A binder for this site on a NUDIX family hydrolase from Enterococcus faced a mixed chemical problem. The target's strands presented hydrophobic side chains to be covered, but among them lay acidic residues and polar backbone groups, which are costly to take out of water unless they receive new partners.

Target sequence: MQDIRTKIAGVSVDIRACGLLRNGDDYLVSTENDGTQTLHVGAIKVGETTEDAVVREFFEETALQVIPNRLLALIENHFCINNQPYQQLLFVYDVHLSDPTKRDPKSEDGCTSQWLPREQVTQLRPAILNELVHQPFSTSPK

Starting minibinder, 66 residues: ERSRIVPLPPGMEGPGSAEIANVRRTDDEYRFEVYLTPDGERRRFLARLIAQPDGTLRFTFEEIPN

Computed backbone of the complex, before any changes:
Amino acid sequence: MQDIRTKIAGVSVDIRACGLLRNGDDYLVSTENDGTQTLHVGAIKVGETTEDAVVREFFEETALQVIPNRLLALIENHFCINNQPYQQLLFVYDVHLSDPTKRDPKSEDGCTSQWLPREQVTQLRPAILNELVHQPFSTSPK
Amino acid sequence: ERSRIVPLPPGMEGPGSAEIANVRRTDDEYRFEVYLTPDGERRRFLARLIAQPDGTLRFTFEEIPN
């Protein structure tokens, strides 16, 4: 299956799905060496549901099996890399572990997949994800 | 960098699948349909990325009839 990526009028279009994995008050994030945090994310392939993309990418990045619960948000994000403008659509899913007893992630080179308490999840990119984690309407306790 | 949450209709609780279909590209527009099925009832959305004179893309996301 091909990734859904294209360029329109000089702007790169990027469509991805990610998972917000919680266990109690802890969240699984990927932390880069500079302290930047990300969710586990990947490009959606043609003919693939966004749920399937999340499950696939989570396993590839962490070796954890997750089950999507619901779509939390669709995010539109604009950024530039090396003067190339990007417009990204990001599907954010709430997910849970398929087996709660198997929660030790592996990490990819250059980052650390780790469980952090909600109050330490403050450096997510895109930055709007921090609002999703810390706003009452997006938090699991409610 | 600028981000926003795209508004979604009420009733998106529960297991939902979002499926992308009918991808179409023209010189100035990229469009596709998104099907959301939170409770087994399929709801259809049209996503459009439309080239603007200032070099940006305008994004619209609107529910359309099945």
């Amino acid at each position: 299956m091909q990734d859904i990526r294209t360029k329109i009028a000089g702007v790169s279009v990027d469509i991805r799905a990610c998972g917000l994995l919680r266990n109690g008050d802890d969240y699984l994030v990927s932390t880069e060496n500079d302290g930047t945090q990300t969710l586990h994310v990947g490009a959606i392939k043609v003919g693939e549901t966004t749920e399937d993309a999340v499950v696939r990418e989570f396993f590839e990045e962490t070796a954890l099996q997750v089950i999507p619960n619901r779509l939390l948000a669709l995010i539109e994000n604009h950024f530039c890399i090396n003067n190339q403008p990007y417009q990204q659509l990001l599907f954010v899913y709430d997910v849970h572990l398929s087996d709660p007893t198997k929660r030790d992630p592996k990490s990819e080179d250059g980052c650390t997949s780790q469980w952090l308490p909600r109050e330490q999840v403050t450096q997510l990119r895109p930055a709007i994800l921090n609002e999703l984690v810390h706003q009452p309407f997006s938090t699991s306790p409610k | 960098e600028r981000s926003r949450i795209v508004p979604l209709p009420p009733g998106m609780e529960g297991p939902g699948s979002a499926e992308i279909a009918n991808v179409r590209r023209t010189d100035d527009e990229y469009r596709f349909e998104v099907y959301l099925t939170p409770d087994g009832e399929r709801r259809r959305f049209l996503a459009r990325l439309i080239a603007q004179p200032d070099g940006t893309l305008r994004f619209t996301f609107e529910e359309i009839p099945n």

All structures and binding outcomes described here were predicted by computer, and none came from an assay. Each mutant was made from the baseline, the best design up to that point, and compared with it.

Ile5Arg changed a residue in the binder's first strand that rested against target Ile128. The mutant ranked about level with the baseline. Arginine formed a salt bridge with target Glu131, which may have offset the loss of the hydrophobic contact and of a hydrogen bond from the binder's Gly16 backbone to target Glu51. Isoleucine stayed.

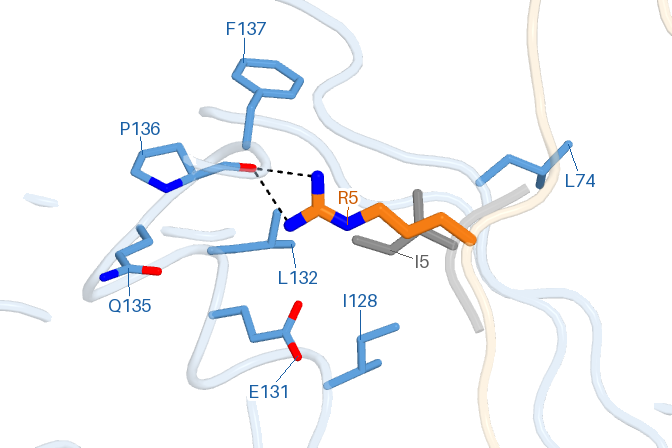
Ile5Arg is shown near target Ile128 and Glu131, with the old side chain gray, the new one orange and target residues blue. Here and below, any dashes link polar atoms that lie close in one sampled model; the text goes by what most predictions agree on, which may be fewer bonds.

Arg2Met, in the same strand, replaced a residue whose backbone hydrogen-bonded to that of target His78. Predicted binding was essentially unchanged, and the edit was not kept. Methionine made the same bond, as main-chain pairing needs no particular side chain.

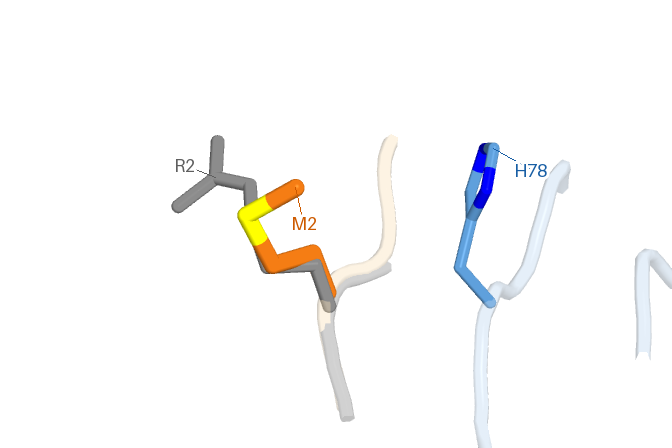
Arg2Met is shown beside target His78.

Ala18Tyr enlarged a second-strand residue that touched target Thr50 and Phe91 and made backbone hydrogen bonds to Thr50 and Tyr93. It ranked much like the baseline, which stood. Tyrosine held on to target Thr50 and reached Leu71 but gave up Phe91 and Tyr93, apparently an even trade.

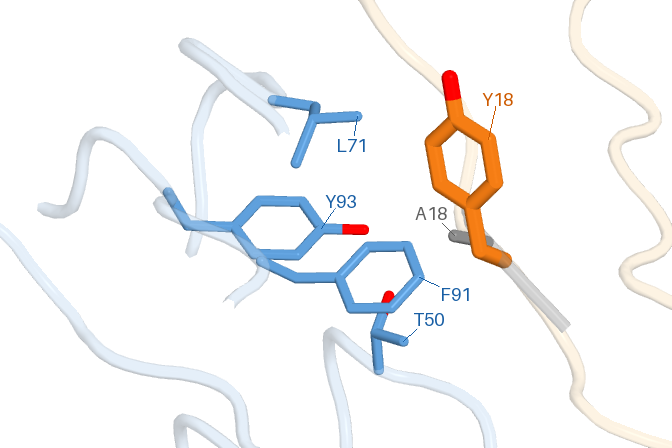
Ala18Tyr is shown among target Thr50, Leu71, Phe91 and Tyr93.

Leu57Phe altered the sixth strand, where leucine nestled against target Ile8, Val11 and Gln87, and its backbone hydrogen-bonded to Gln87. This mutant was a poorer predicted binder. It could not be placed reliably on the target, so one can only suppose that the larger, rigid ring fitted less well.

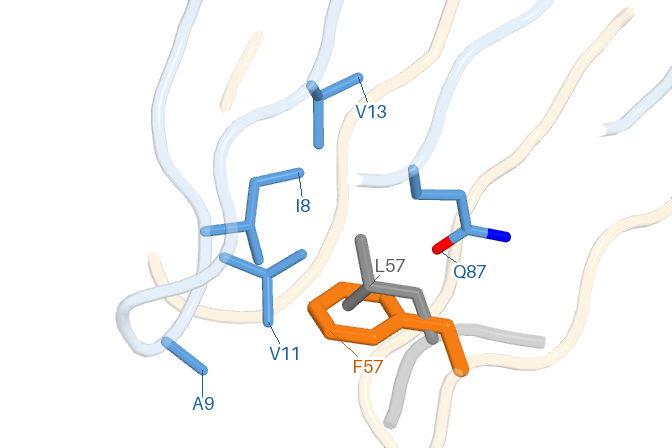
Leu57Phe is shown with target Ile8, Val11 and Gln87.

Leu8Ala shortened a binder loop residue that lay against target Leu71. The edit was predicted to impair binding. No trustworthy structure emerged, but alanine was plausibly too short to cover that leucine or support its own loop.

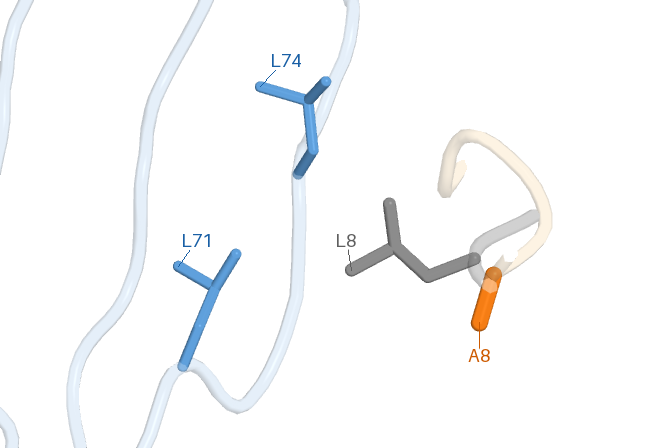
Leu8Ala is shown near target Leu71 and Leu74.

Ser3Val replaced a first-strand serine that hydrogen-bonded to target Asn77 and touched both it and Ile128. The mutant underperformed in silico, and its binding geometry was uncertain. Valine has no hydroxyl and is branched close to the backbone, so either lost hydrogen bonding or crowding could have been responsible.

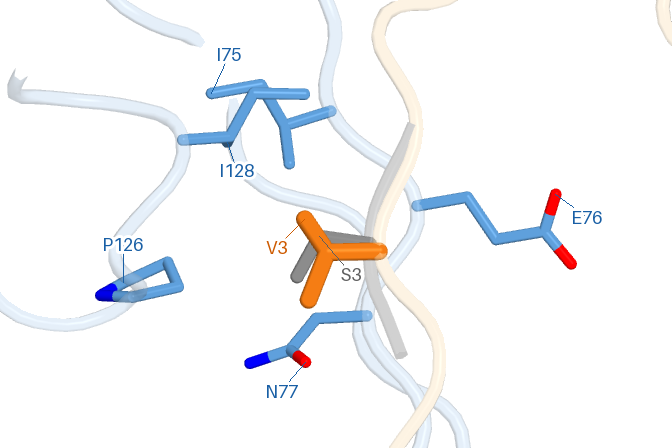
Ser3Val is shown beside target Asn77 and Ile128.

Phe59Arg put a charge in the sixth strand, where the ring had lain across target Glu76 and Leu89. The result was expected to be a far weaker binder. Its contacts could not be assigned with confidence; presumably any attraction to the glutamate failed to repay the loss of hydrophobic packing.

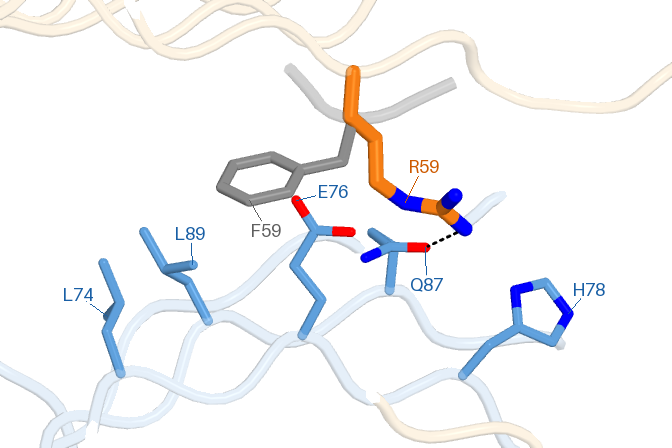
Phe59Arg is shown with target Leu74, Glu76 and Leu89.

Ile5Met offered a more flexible hydrophobic chain in place of the isoleucine on target Ile128. The ranking hardly moved, and the baseline was retained. Methionine touched target Leu132 as well as Ile128, while binder Ile20 lost touch with target Ile44. Together with the arginine result, this suggested a tolerant position.

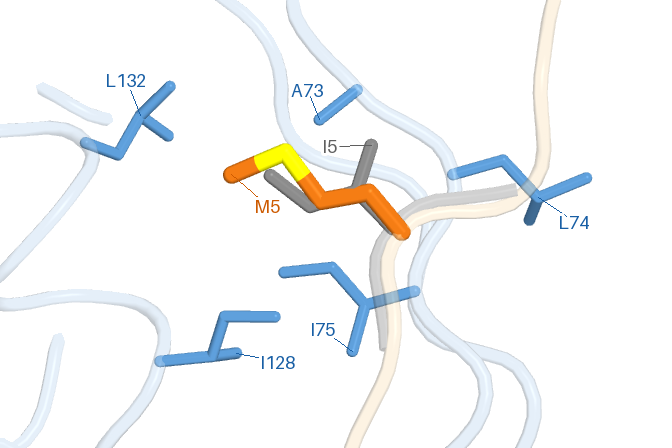
Ile5Met is shown near target Ile128 and Leu132.

Phe59Asn exchanged the ring over target Glu76 and Leu89 for a small, neutral amide. It ranked worse and yielded no dependable model of the complex. Since both charged and neutral polar replacements had lost ground, the position probably needed a large nonpolar surface.

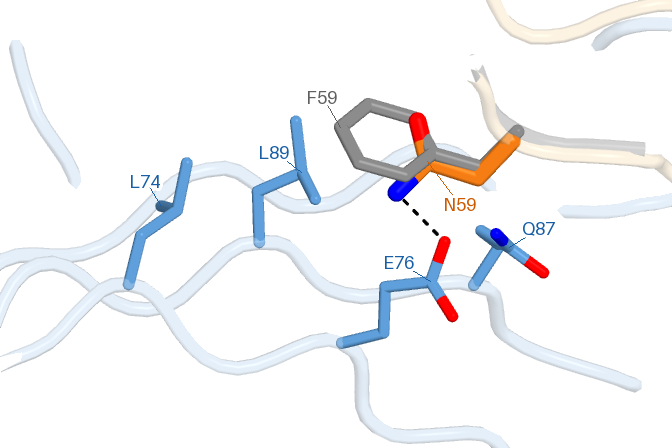
Phe59Asn is shown with target Glu76, Gln87 and Leu89.

Tyr30Leu changed a fourth-strand residue that covered target Ile4, Thr6, Ile8 and Val13. The mutant was a far better predicted binder and became the baseline. Leucine kept all those partners except Ile4, and binder Arg4 settled against target Glu76. These contacts did not readily explain so large a gain, though a compact aliphatic group may have fitted the patch more comfortably than a phenol ring.

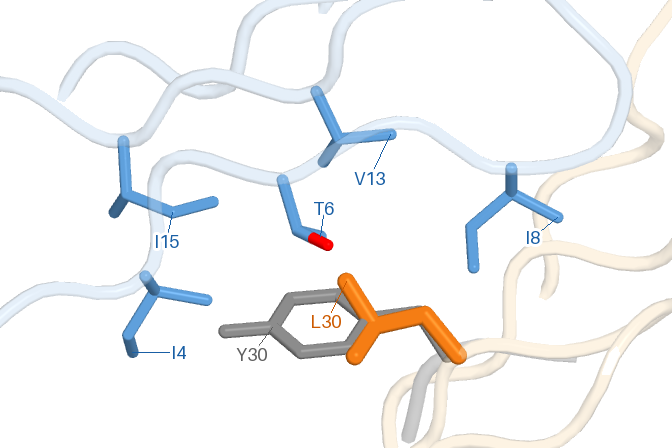
Tyr30Leu is shown against target Ile4, Thr6, Ile8 and Val13.

Gly16Lys, made on the Leu30 baseline, added a side chain to a second-strand position that only grazed target Glu51 and Tyr93. It was predicted to improve binding greatly and was carried forward too. Lysine itself merely brushed target Glu51, Asn69, Arg70 and Tyr93. Its neighbours changed more: binder Pro15 packed against target Leu71 and paired with its backbone, and binder Ser17 gained a side-chain hydrogen bond to target Glu51. The benefit may therefore have been indirect, with lysine favoring a better-aligned backbone than flexible glycine did.

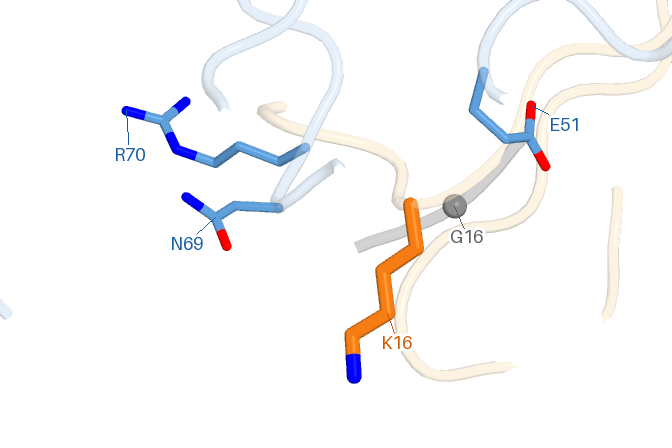
Gly16Lys is shown near target Glu51, Asn69 and Arg70.

Ser17Pro removed the hydroxyl that now bonded to target Glu51. Against the new baseline, the mutant ranked far worse. Proline only leaned on the glutamate, binder Ala18 lost its backbone bond to that residue, and binder Pro15 let go of target Leu71. Proline lacks an amide hydrogen and restricts the backbone, so it probably disturbed the whole segment.

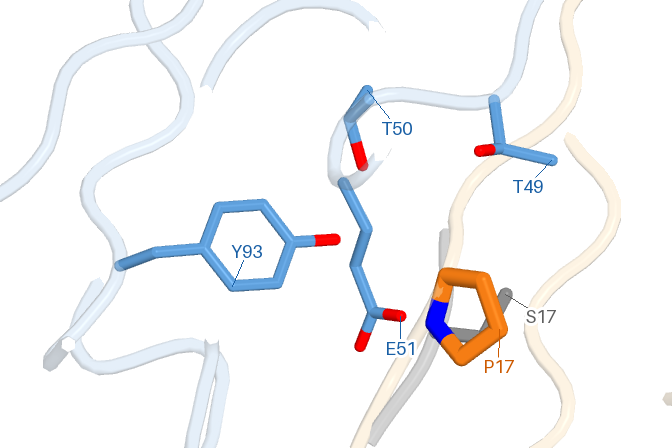
Ser17Pro is shown with target Thr50, Glu51 and Tyr93.

Lys16Leu made a hydrophobic residue of the lysine that skimmed target Glu51, Asn69, Arg70 and Tyr93. This mutant was expected to be a weaker binder. Leucine packed against target Leu71, but binder Pro15 lost its packing and backbone bond there. The new contact seemed to compete with a more useful one, implying that simply replacing glycine was not the whole of lysine's contribution.

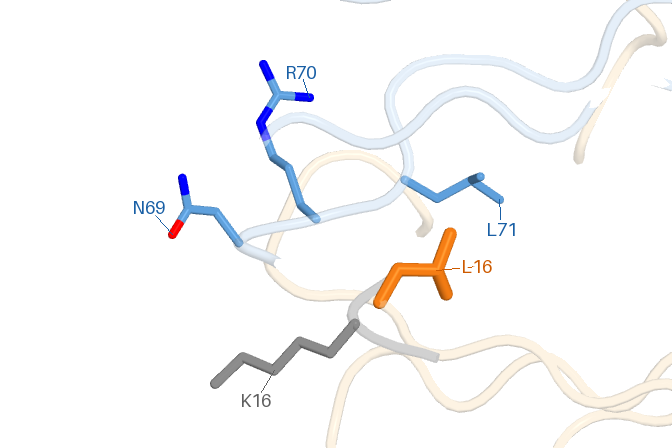
Lys16Leu is shown beside target Asn69, Arg70 and Leu71.

Arg4Ala trimmed a first-strand residue that held target Glu76 through both a salt bridge and backbone pairing. It performed on a par with the baseline in silico and was not adopted. The backbone bond survived, and new contacts appeared elsewhere, including a hydrogen bond from binder Arg2 to target His78. The salt bridge thus looked dispensable, as is common when water competes for the charges.

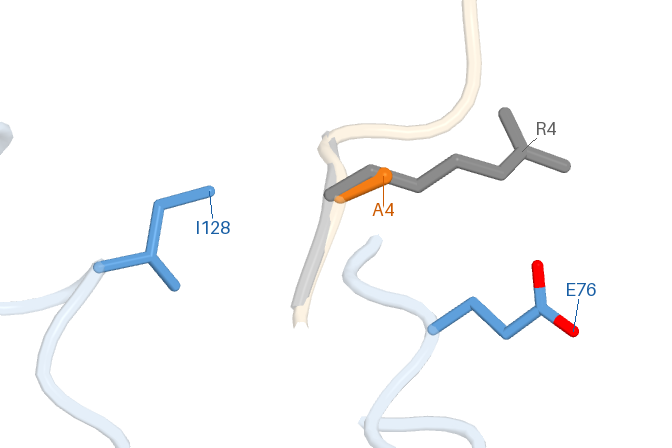
Arg4Ala is shown with target Glu76 and Ile128.

Ser17Glu substituted a carboxylate for the hydroxyl bonded to target Glu51. The mutant was a far poorer predicted binder. Glutamate touched Glu51 without hydrogen-bonding to it, and binder Ile20 lost contact with target Thr50. Repulsion between the acids probably contributed, but the loss shared with the proline mutant was the serine's hydrogen bond.

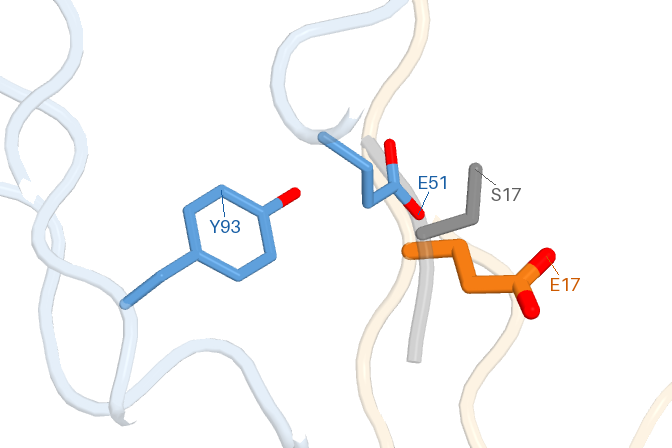
Ser17Glu is shown near target Glu51 and Tyr93.

Arg2Asn shortened a residue that, in this baseline, lay against target His78 as well as pairing with its backbone. The ranking was about the same, so arginine remained. Asparagine lost the packing but kept the pairing, which again pointed to the main chain as the working part of this position.

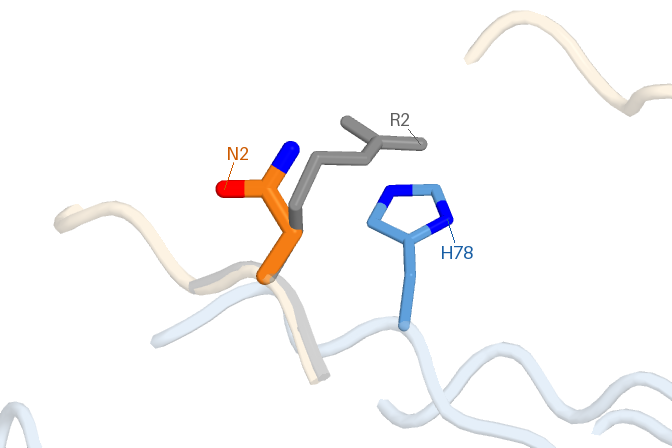
Arg2Asn is shown beside target His78.

The best design overall carried Tyr30Leu and Gly16Lys. It was a far better predicted binder than the start, and its interface was modelled with confidence.

Final sequence: ERSRIVPLPPGMEGPKSAEIANVRRTDDELRFEVYLTPDGERRRFLARLIAQPDGTLRFTFEEIPN

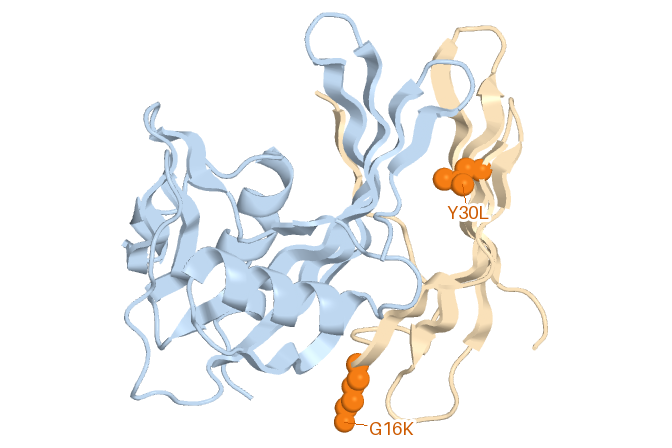
The final complex is shown with the target pale blue, the binder pale orange, and binder Lys16 and Leu30 as orange spheres.

The predictions favored a binder that paired its backbone with the target's: binder positions 2, 4 and 6 with target His78, Glu76 and Leu74, and binder Pro15 and Ala18 with target Leu71 and Thr50. The side chains tried at binder positions 2, 4, 5 and 18 made little difference. For hydrophobic cover, they favored leucine over an aromatic ring at binder positions 30 and 57, around target Ile8, along with phenylalanine at 59 over target Leu89 and leucine over alanine at binder position 8.

Among polar residues, the predictions favored serine at binder positions 3 and 17, facing target Asn77 and Glu51, and lysine over glycine or leucine at binder position 16. The changes to avoid were removing those serine hydroxyls, especially for a proline or an acid at 17, and placing a polar or charged side chain at 59.